Client: The target is an ArsR family transcriptional regulator from Halobacteriales, and the binder is an antibody Fv. H: marks the heavy chain and L: the light chain, each numbered sequentially.
Target sequence: MVELDDVHEQILDLLHDGRATQAMMSDELNYSSQHIYTNMKVLLAADYVEKVHETSALYELKHDPRTSDSND
Starting binder, the first working design: VH: QVQLQQSGPELVRPGVSVKISCKGSGYTSNFHYLHWVKQSHAKSLEWIGVFFLLNGKTNYNQKFKGRATMTVDKSSSTAYMELARLTSEDSAIYYCARVRIIYSRGKYEYYWGQGTSVTVSS VL: DIVLTQSPASLAVSLGQRATISCRASESVKKRRYSYMNWFQQKPGQPPKLLISAASNLASGVPARFIGSGSGTDFSLNIHPVEEDDTAMYFCQQSYKYPWTFGGGTKLEIK

Predicted starting complex, target first:
């Protein structure tokens, strides 16, 4: 499992409320576009988030690893 | 806002099943955890389990596993908890609760149903 | 399972004074920067109502006179000043791991 830090948790929390672009994430979470871009690559590679469509700039939550029970 | 309405009181004999409903307004399939909780003797609270609305996964307290079944009907915005092979020890108030967790801030939001009284008598 | 031990089982407090309720967990409920201990108030005939999440986070609409503190295994709920409306049962609850568990409850009465 990917080790999540603060920016990852904030992105995942934001996507629980709906789809967002990276620009919306940058504005809402008050991070630079570069910082969002870098950390979104981590979440995309882990298959926790995905694009709504292949060509869209819109992302949504696919799987939240924080909701899994660690002791089952 | 999320409002939860549970089905009415049940009086049943030992050995049968009961199915409790929990109807919400404004349900979406993706963003909340639906919990069921038992309260016996007006004070003792026990967690029955959770239904993950995002993906339909469940986690049951081992004490209830094999007897409790949690389901959701998205078309009617209604969740169900069925408890089988009832005994007098199952007499309790049963609650549903929708829980939203904001992990980055350690913040929780709970929306409870009003409770369903189940009485098991011989 | 994580066992939560509340004390006292009942408490009578004069109006305007301080009520203190303790909760001890059988193992740490801390993950990263949060301890996953929550506090609920329950009045007769009503479902529980969240007061405090993650040890010290005040829930929406809850008065600031409810103060949660503690970390790891030892937690407290302080109510100061106590008001007549505070007569209720109080429960701690851990959300650190499944199964979620509750303390045995504390009955608060106003003298």
Every structure and every effect discussed here is computed from modelled interfaces; none is measured in an experiment. Assuming the H:Y103T/L:R33Y mutant were built, would it beat the working design at binding the target?

Consultant: Probably not; it is predicted to fall short, so the working design stays. H:Tyr103, in CDR-H3, packs on target Arg66 and Thr67, and its backbone hydrogen-bonds to target Asp13. L:Arg33, in CDR-L1, forms a salt bridge with target Asp6. The model places neither new side chain reliably. A likely reason is that Thr lacks the aromatic ring and Tyr lacks the positive charge, but the pair can't be separated.

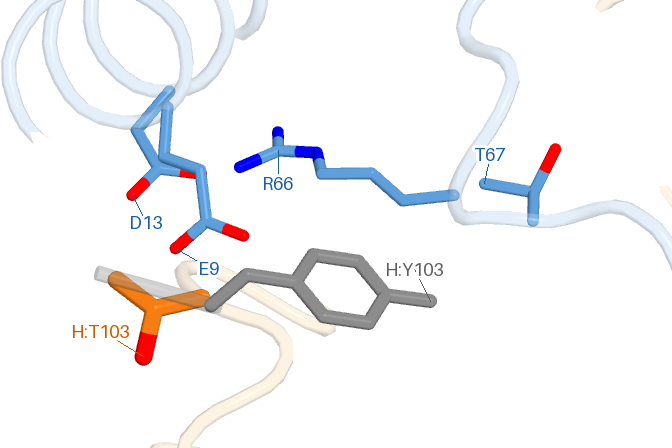
Close-up of H:Y103T, with the old side chain gray, the new one orange and target residues Glu9, Asp13, Arg66 and Thr67 blue; the mutant is laid onto the earlier design's pose. These views use one predicted model apiece and draw its polar contacts as dashes; a bond that most other predictions lack is treated as absent in the text.

Client: Explain what H:Y33L/H:I102L does to the binding of the binder.

Consultant: It is expected to impair binding, and the working design is unchanged. H:Tyr33, in CDR-H1, packs on target Thr67, while H:Ile102, in CDR-H3, packs on target Asp13. Neither Leu settles into a dependable position. Losing the Tyr ring may matter, whereas Ile to Leu is a subtle change of shape; the prediction doesn't say which mutation costs more.

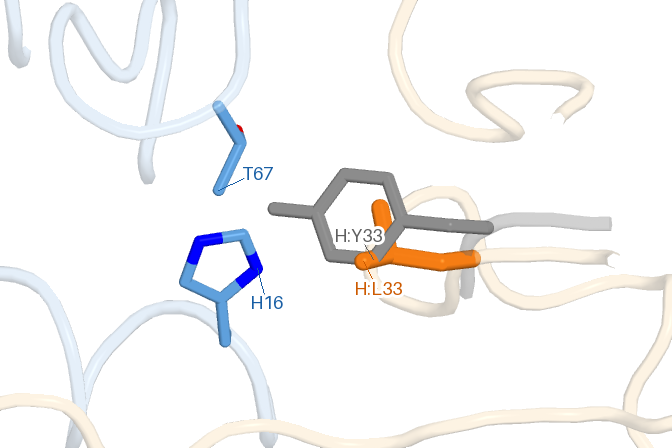
Close-up of H:Y33L, with target residues His16 and Thr67.

Client: With respect to the target, does the H:S104R/L:R33L mutant bind more tightly than the working design?

Consultant: No; binding is predicted to be weaker, and the working design stays. H:Ser104, in CDR-H3, is a small residue packed on target Glu9 and Gln10, and it hydrogen-bonds to target Asp13 through both backbone and side chain. L:Arg33 again supplies the salt bridge to target Asp6. The model is unsure of both replacements. Arg is probably too bulky for the place Ser occupies, despite the acids nearby, and Leu cannot pair with an acid. The blame can't be divided.

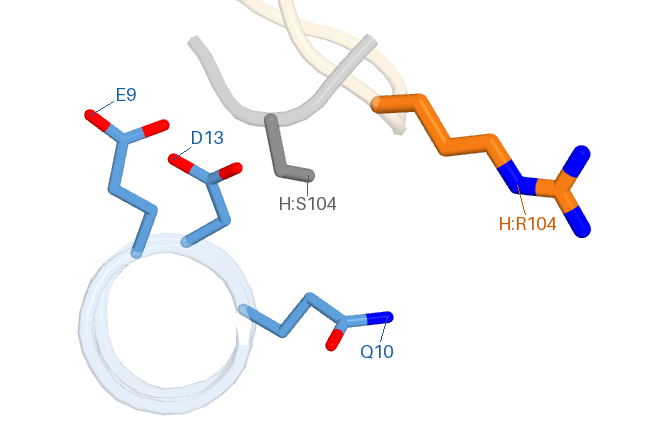
Close-up of H:S104R, laid onto the earlier design's pose, with target residues Glu9, Gln10 and Asp13.

Client: Does the L:Y36R mutant bind the target less or more avidly than the working design?

Consultant: Far more avidly, according to the prediction, and it becomes the working design. L:Tyr36, in CDR-L1, has no lasting contact with the target. As Arg, its side chain hydrogen-bonds to the backbone of target Arg66. The modelled pose also shifts: L:Lys31 now hydrogen-bonds to the backbone of target Thr67 and Ser70, and the backbone of L:Ser95 to target Ser68. The long, polar Arg probably helps by reaching exposed backbone, though the new pose may contribute as much.

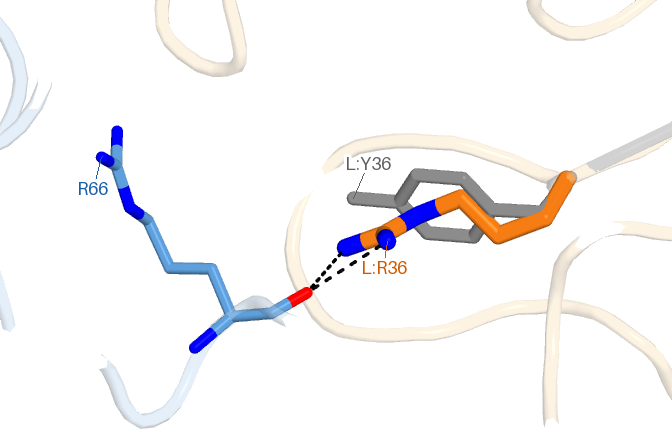
Close-up of L:Y36R, with the old binder laid onto the new pose and target residue Arg66.

Client: Assuming the H:Y103W mutant of that design were built, would it beat the working design?

Consultant: Probably not; it is predicted to fall far short, and the working design stays. H:Tyr103 still packs on target Arg66 and Thr67 and holds target Asp13 through its backbone. Trp has no well-defined place in the model. It keeps an aromatic ring system, so aromaticity alone seems not to be enough; its extra bulk is a plausible problem.

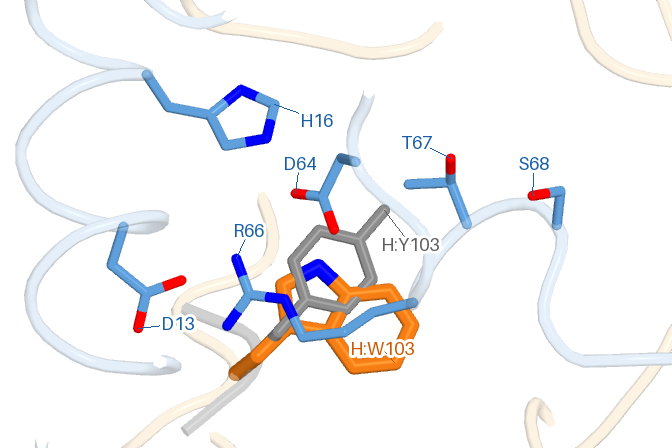
Close-up of H:Y103W, with target residues Asp13, His16, Asp64, Arg66, Thr67 and Ser68.

Client: Explain what H:Y103Q does to the binding of the binder.

Consultant: It is predicted to impair binding severely, so the working design is kept. The same Tyr contacts are at stake, and the position of Gln is uncertain. Gln is polar but has no ring, which suggests that polarity alone can't replace Tyr here.

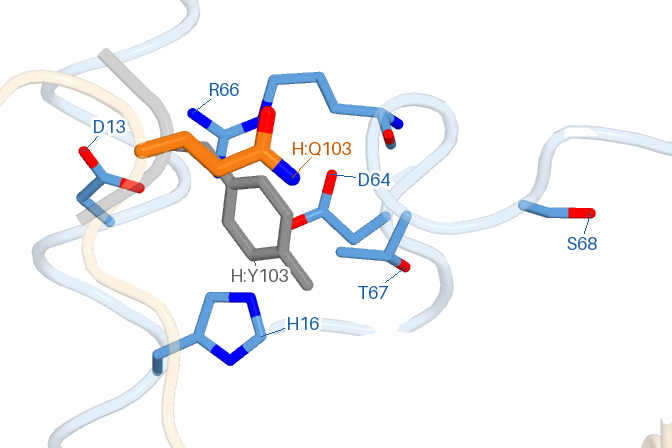
Close-up of H:Y103Q, with target residues Asp13, His16, Asp64, Arg66, Thr67 and Ser68.

Client: With respect to the target, does the L:W100Y mutant bind more tightly than the working design?

Consultant: No; binding is predicted to be far weaker, and the working design stays. L:Trp100, in CDR-L3, packs on target Ser68 and hydrogen-bonds to it. Tyr, a smaller aromatic, keeps only a marginal contact there. The pose shifts too: L:Arg36 loses its hydrogen bond to the backbone of target Arg66, and new packing by H:Phe31 on target Leu61 and H:Ser104 on target Gln10 evidently doesn't compensate. The smaller ring probably fills this spot less well.

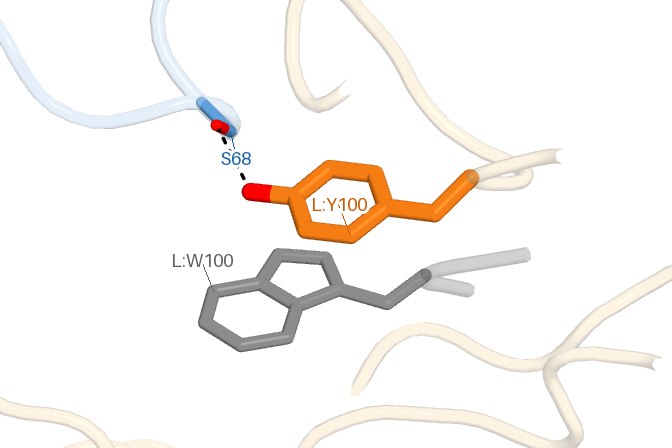
Close-up of L:W100Y, with target residue Ser68.

Client: Does the L:R36Y/L:Y96L mutant bind the target less or more avidly than the working design?

Consultant: Far less avidly, by prediction, and the working design stays. The first mutation restores the original Tyr and gives up the side-chain hydrogen bond to the backbone of target Arg66. L:Tyr96, in CDR-L3, only grazes target Ser68. Neither new residue is placed with confidence. Losing the Arg probably hurts, in keeping with the gain when it was introduced, but the share due to L:Y96L is unknown.

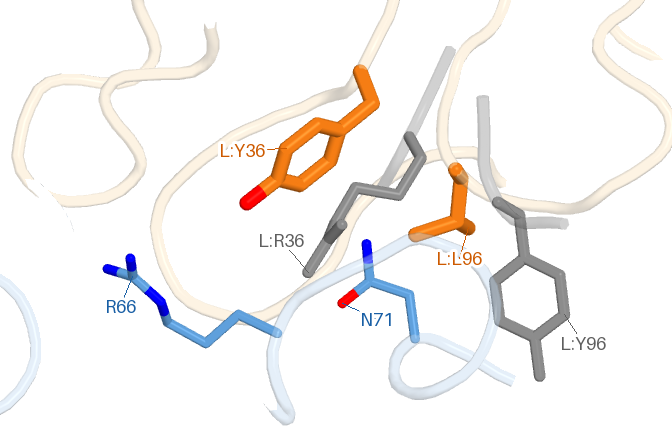
Close-up of L:R36Y/L:Y96L, with target residues Arg66 and Asn71.

Client: Assuming the H:S29L mutant were built, would it beat the working design?

Consultant: Most likely, yes; it is predicted to bind better and becomes the working design. H:Ser29, in CDR-H1, has only a slight contact with target Asp17, and Leu makes no lasting one. The visible gains lie elsewhere: H:Lys57 forms a salt bridge with target Asp69, and L:Arg32 packs on target Arg66. Why Leu would bring these about isn't clear from the contacts.

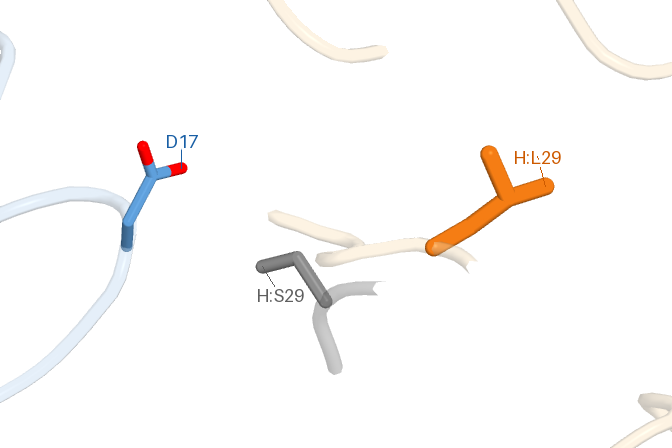
Close-up of H:S29L, with target residue Asp17.

Client: Explain what H:L54F does to the binding of the binder.

Consultant: It is expected to impair binding, leaving the working design in place. H:Leu54, in CDR-H2, packs on target Leu61, and so does Phe. The listed contacts therefore don't explain the loss; the larger ring may simply fit less comfortably.

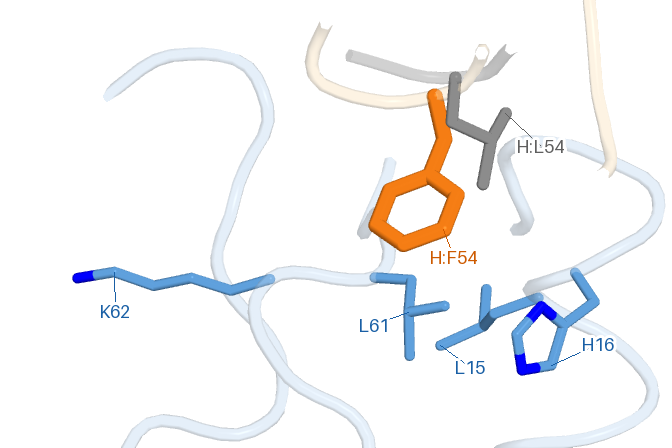
Close-up of H:L54F, with target residues Leu15, His16, Leu61 and Lys62.

Client: With respect to the target, does the H:N30M mutant bind more tightly than the working design?

Consultant: No, binding is predicted to be essentially unchanged, and the working design is retained. H:Asn30, in CDR-H1, has no lasting target contact, and neither does Met. Swapping a polar side chain for a greasy one probably matters little where the target isn't touched.

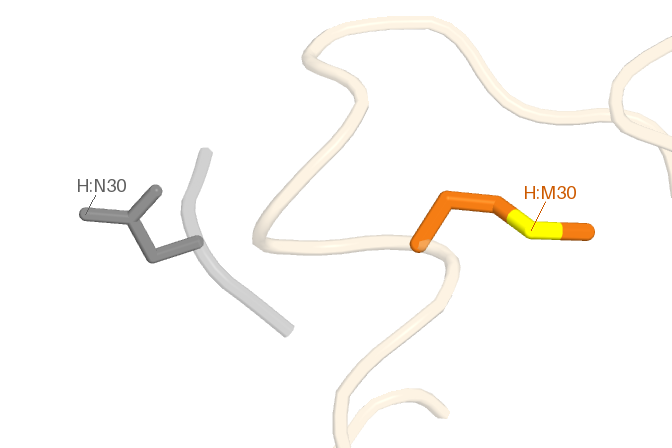
Close-up of H:N30M, with the old binder laid onto the new pose and no target residue close enough to be drawn.

Client: Does the L:S95T/L:W100L mutant bind the target less or more avidly than the working design?

Consultant: Far less avidly, by prediction, so the working design stays. Both residues are in CDR-L3 and both meet target Ser68: L:Ser95 by a backbone hydrogen bond, L:Trp100 by packing and a hydrogen bond. Thr and Leu keep none of this, and L:Arg32 stops packing on target Arg66. Leu has no aromatic ring and cannot hydrogen-bond through its side chain, a likely part of the loss, but L:S95T may contribute too.

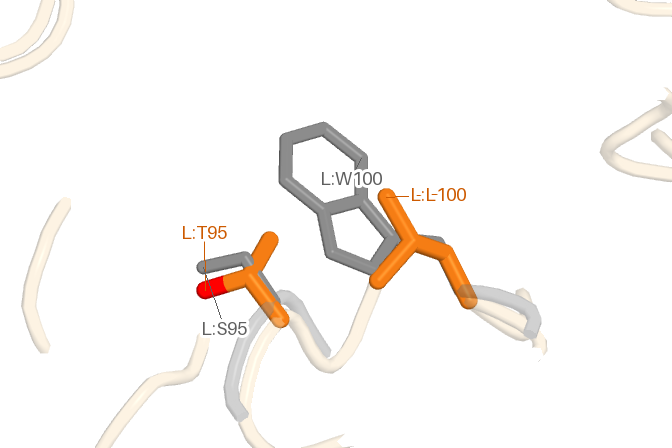
Close-up of L:S95T/L:W100L, with the old binder laid onto the new pose and no target residue close enough to be drawn.

Client: Assuming the H:Y103F mutant were built, would it beat the working design?

Consultant: Probably not; it is predicted to fall short, and the working design stays. Phe keeps the packing on target Arg66 and Thr67 and the backbone hydrogen bond to target Asp13. What disappears is more distant: the salt bridge from H:Lys57 to target Asp69 and the packing of L:Arg32 on target Arg66. Phe differs from Tyr only by lacking the hydroxyl, so that polar group seems to be worth keeping, though no direct contact shows why.

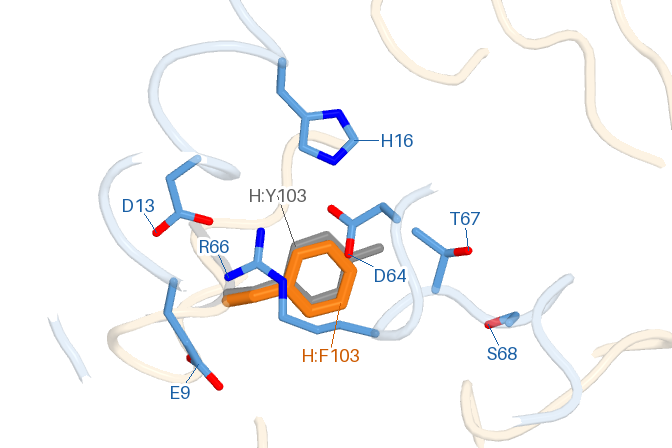
Close-up of H:Y103F, with target residues Glu9, Asp13, His16, Asp64, Arg66, Thr67 and Ser68.

Client: Explain what H:L34M/H:F52Y does to the binding of the binder.

Consultant: It is predicted to enhance binding, and the double mutant becomes the working design. H:Phe52, in CDR-H2, packs on target His16; Tyr keeps that packing and adds a hydrogen bond to the same residue. H:Leu34, in CDR-H1, has no lasting target contact before or after becoming Met. H:Tyr33 loses its packing on target His16. The added hydroxyl is a plausible source of the gain, but the two mutations aren't tested apart.

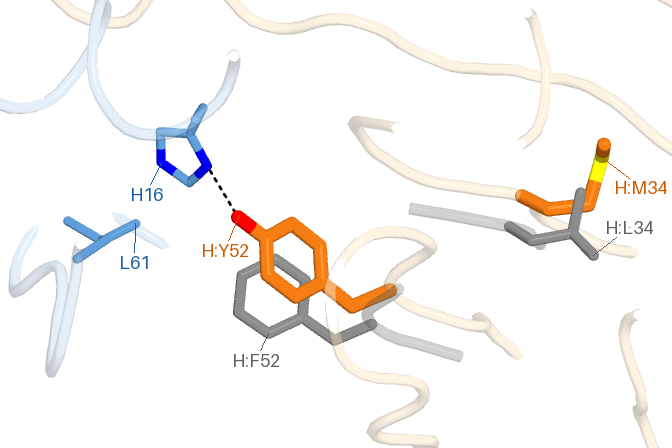
Close-up of H:L34M/H:F52Y, with target residues His16 and Leu61.

Client: With respect to the target, does the L:Y96F/L:Y98A mutant bind more tightly than the working design?

Consultant: No; binding is predicted to be far weaker, and the working design stays. L:Tyr98, in CDR-L3, packs on target Ser68 and Asp69, while Ala merely grazes Asp69. L:Tyr96 and its Phe replacement both touch target Ser68 only lightly. The salt bridge from H:Lys57 to target Asp69 and the backbone hydrogen bond from L:Ser95 to target Ser68 also vanish. Cutting Tyr98 down to Ala probably removes useful packing, but the pair shares the result.

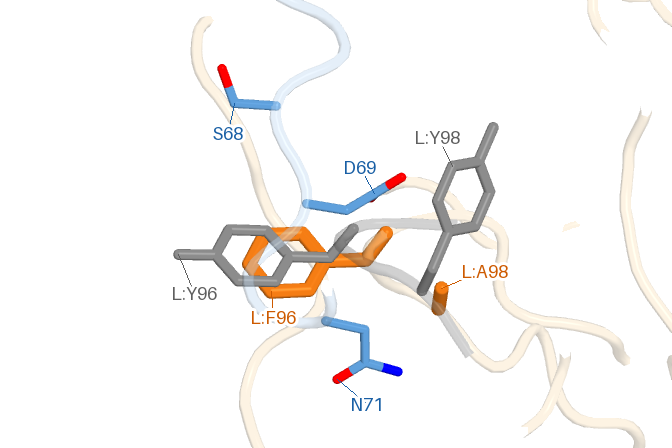
Close-up of L:Y96F/L:Y98A, with target residues Ser68, Asp69 and Asn71.

Client: Which design is the overall best?

Consultant: The one carrying L:Y36R, H:S29L and H:L34M/H:F52Y, which is predicted to bind far better than the starting binder.
Best design: VH: QVQLQQSGPELVRPGVSVKISCKGSGYTLNFHYMHWVKQSHAKSLEWIGVFYLLNGKTNYNQKFKGRATMTVDKSSSTAYMELARLTSEDSAIYYCARVRIIYSRGKYEYYWGQGTSVTVSS VL: DIVLTQSPASLAVSLGQRATISCRASESVKKRRYSRMNWFQQKPGQPPKLLISAASNLASGVPARFIGSGSGTDFSLNIHPVEEDDTAMYFCQQSYKYPWTFGGGTKLEIK

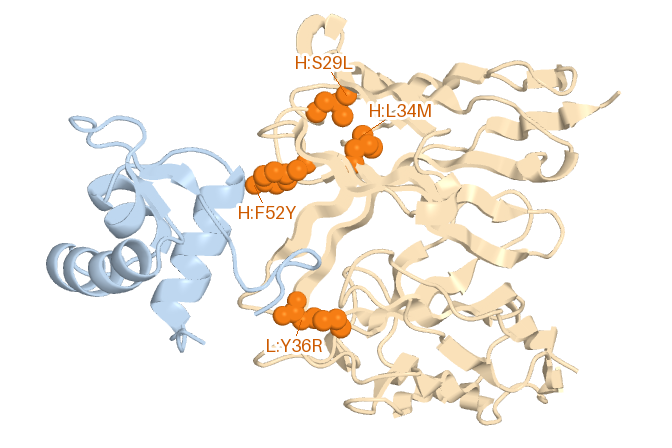
The whole final complex, with the target pale blue, the binder pale orange and the side chains that differ from the start shown as orange spheres.

Client: What does this target want from a binder?

Consultant: The predictions favor positive charge against its acidic helix residues and polar or aromatic side chains along its Arg66 to Ser70 loop. In the final model H:Arg100 pairs with target Asp17, L:Arg33 with Asp6 and Glu9, and H:Lys57 with Asp69. Replacing L:Arg33 with Tyr or Leu accompanies weaker predicted binding, though always beside another mutation.

Position H:103 calls for Tyr: Phe, Trp and Gln each do worse alone, and Thr does worse in a pair. At L:100, Trp is favored; Tyr alone is far worse, and Leu is far worse alongside L:S95T. L:36 favors Arg, which reaches the target's backbone. H:52 seems to suit Tyr, which meets target His16, and H:54 favors Leu over Phe. Keeping H:Ser104 small and L:Tyr98 aromatic looks prudent, but both were tested only in pairs.

The things to avoid are swapping these aromatics for small or aliphatic residues, dropping the basic residues that face acids, and assuming that a bigger ring is a better one. Residues away from the target are harder to read: H:N30M changes little, while H:S29L helps without a lasting contact of its own.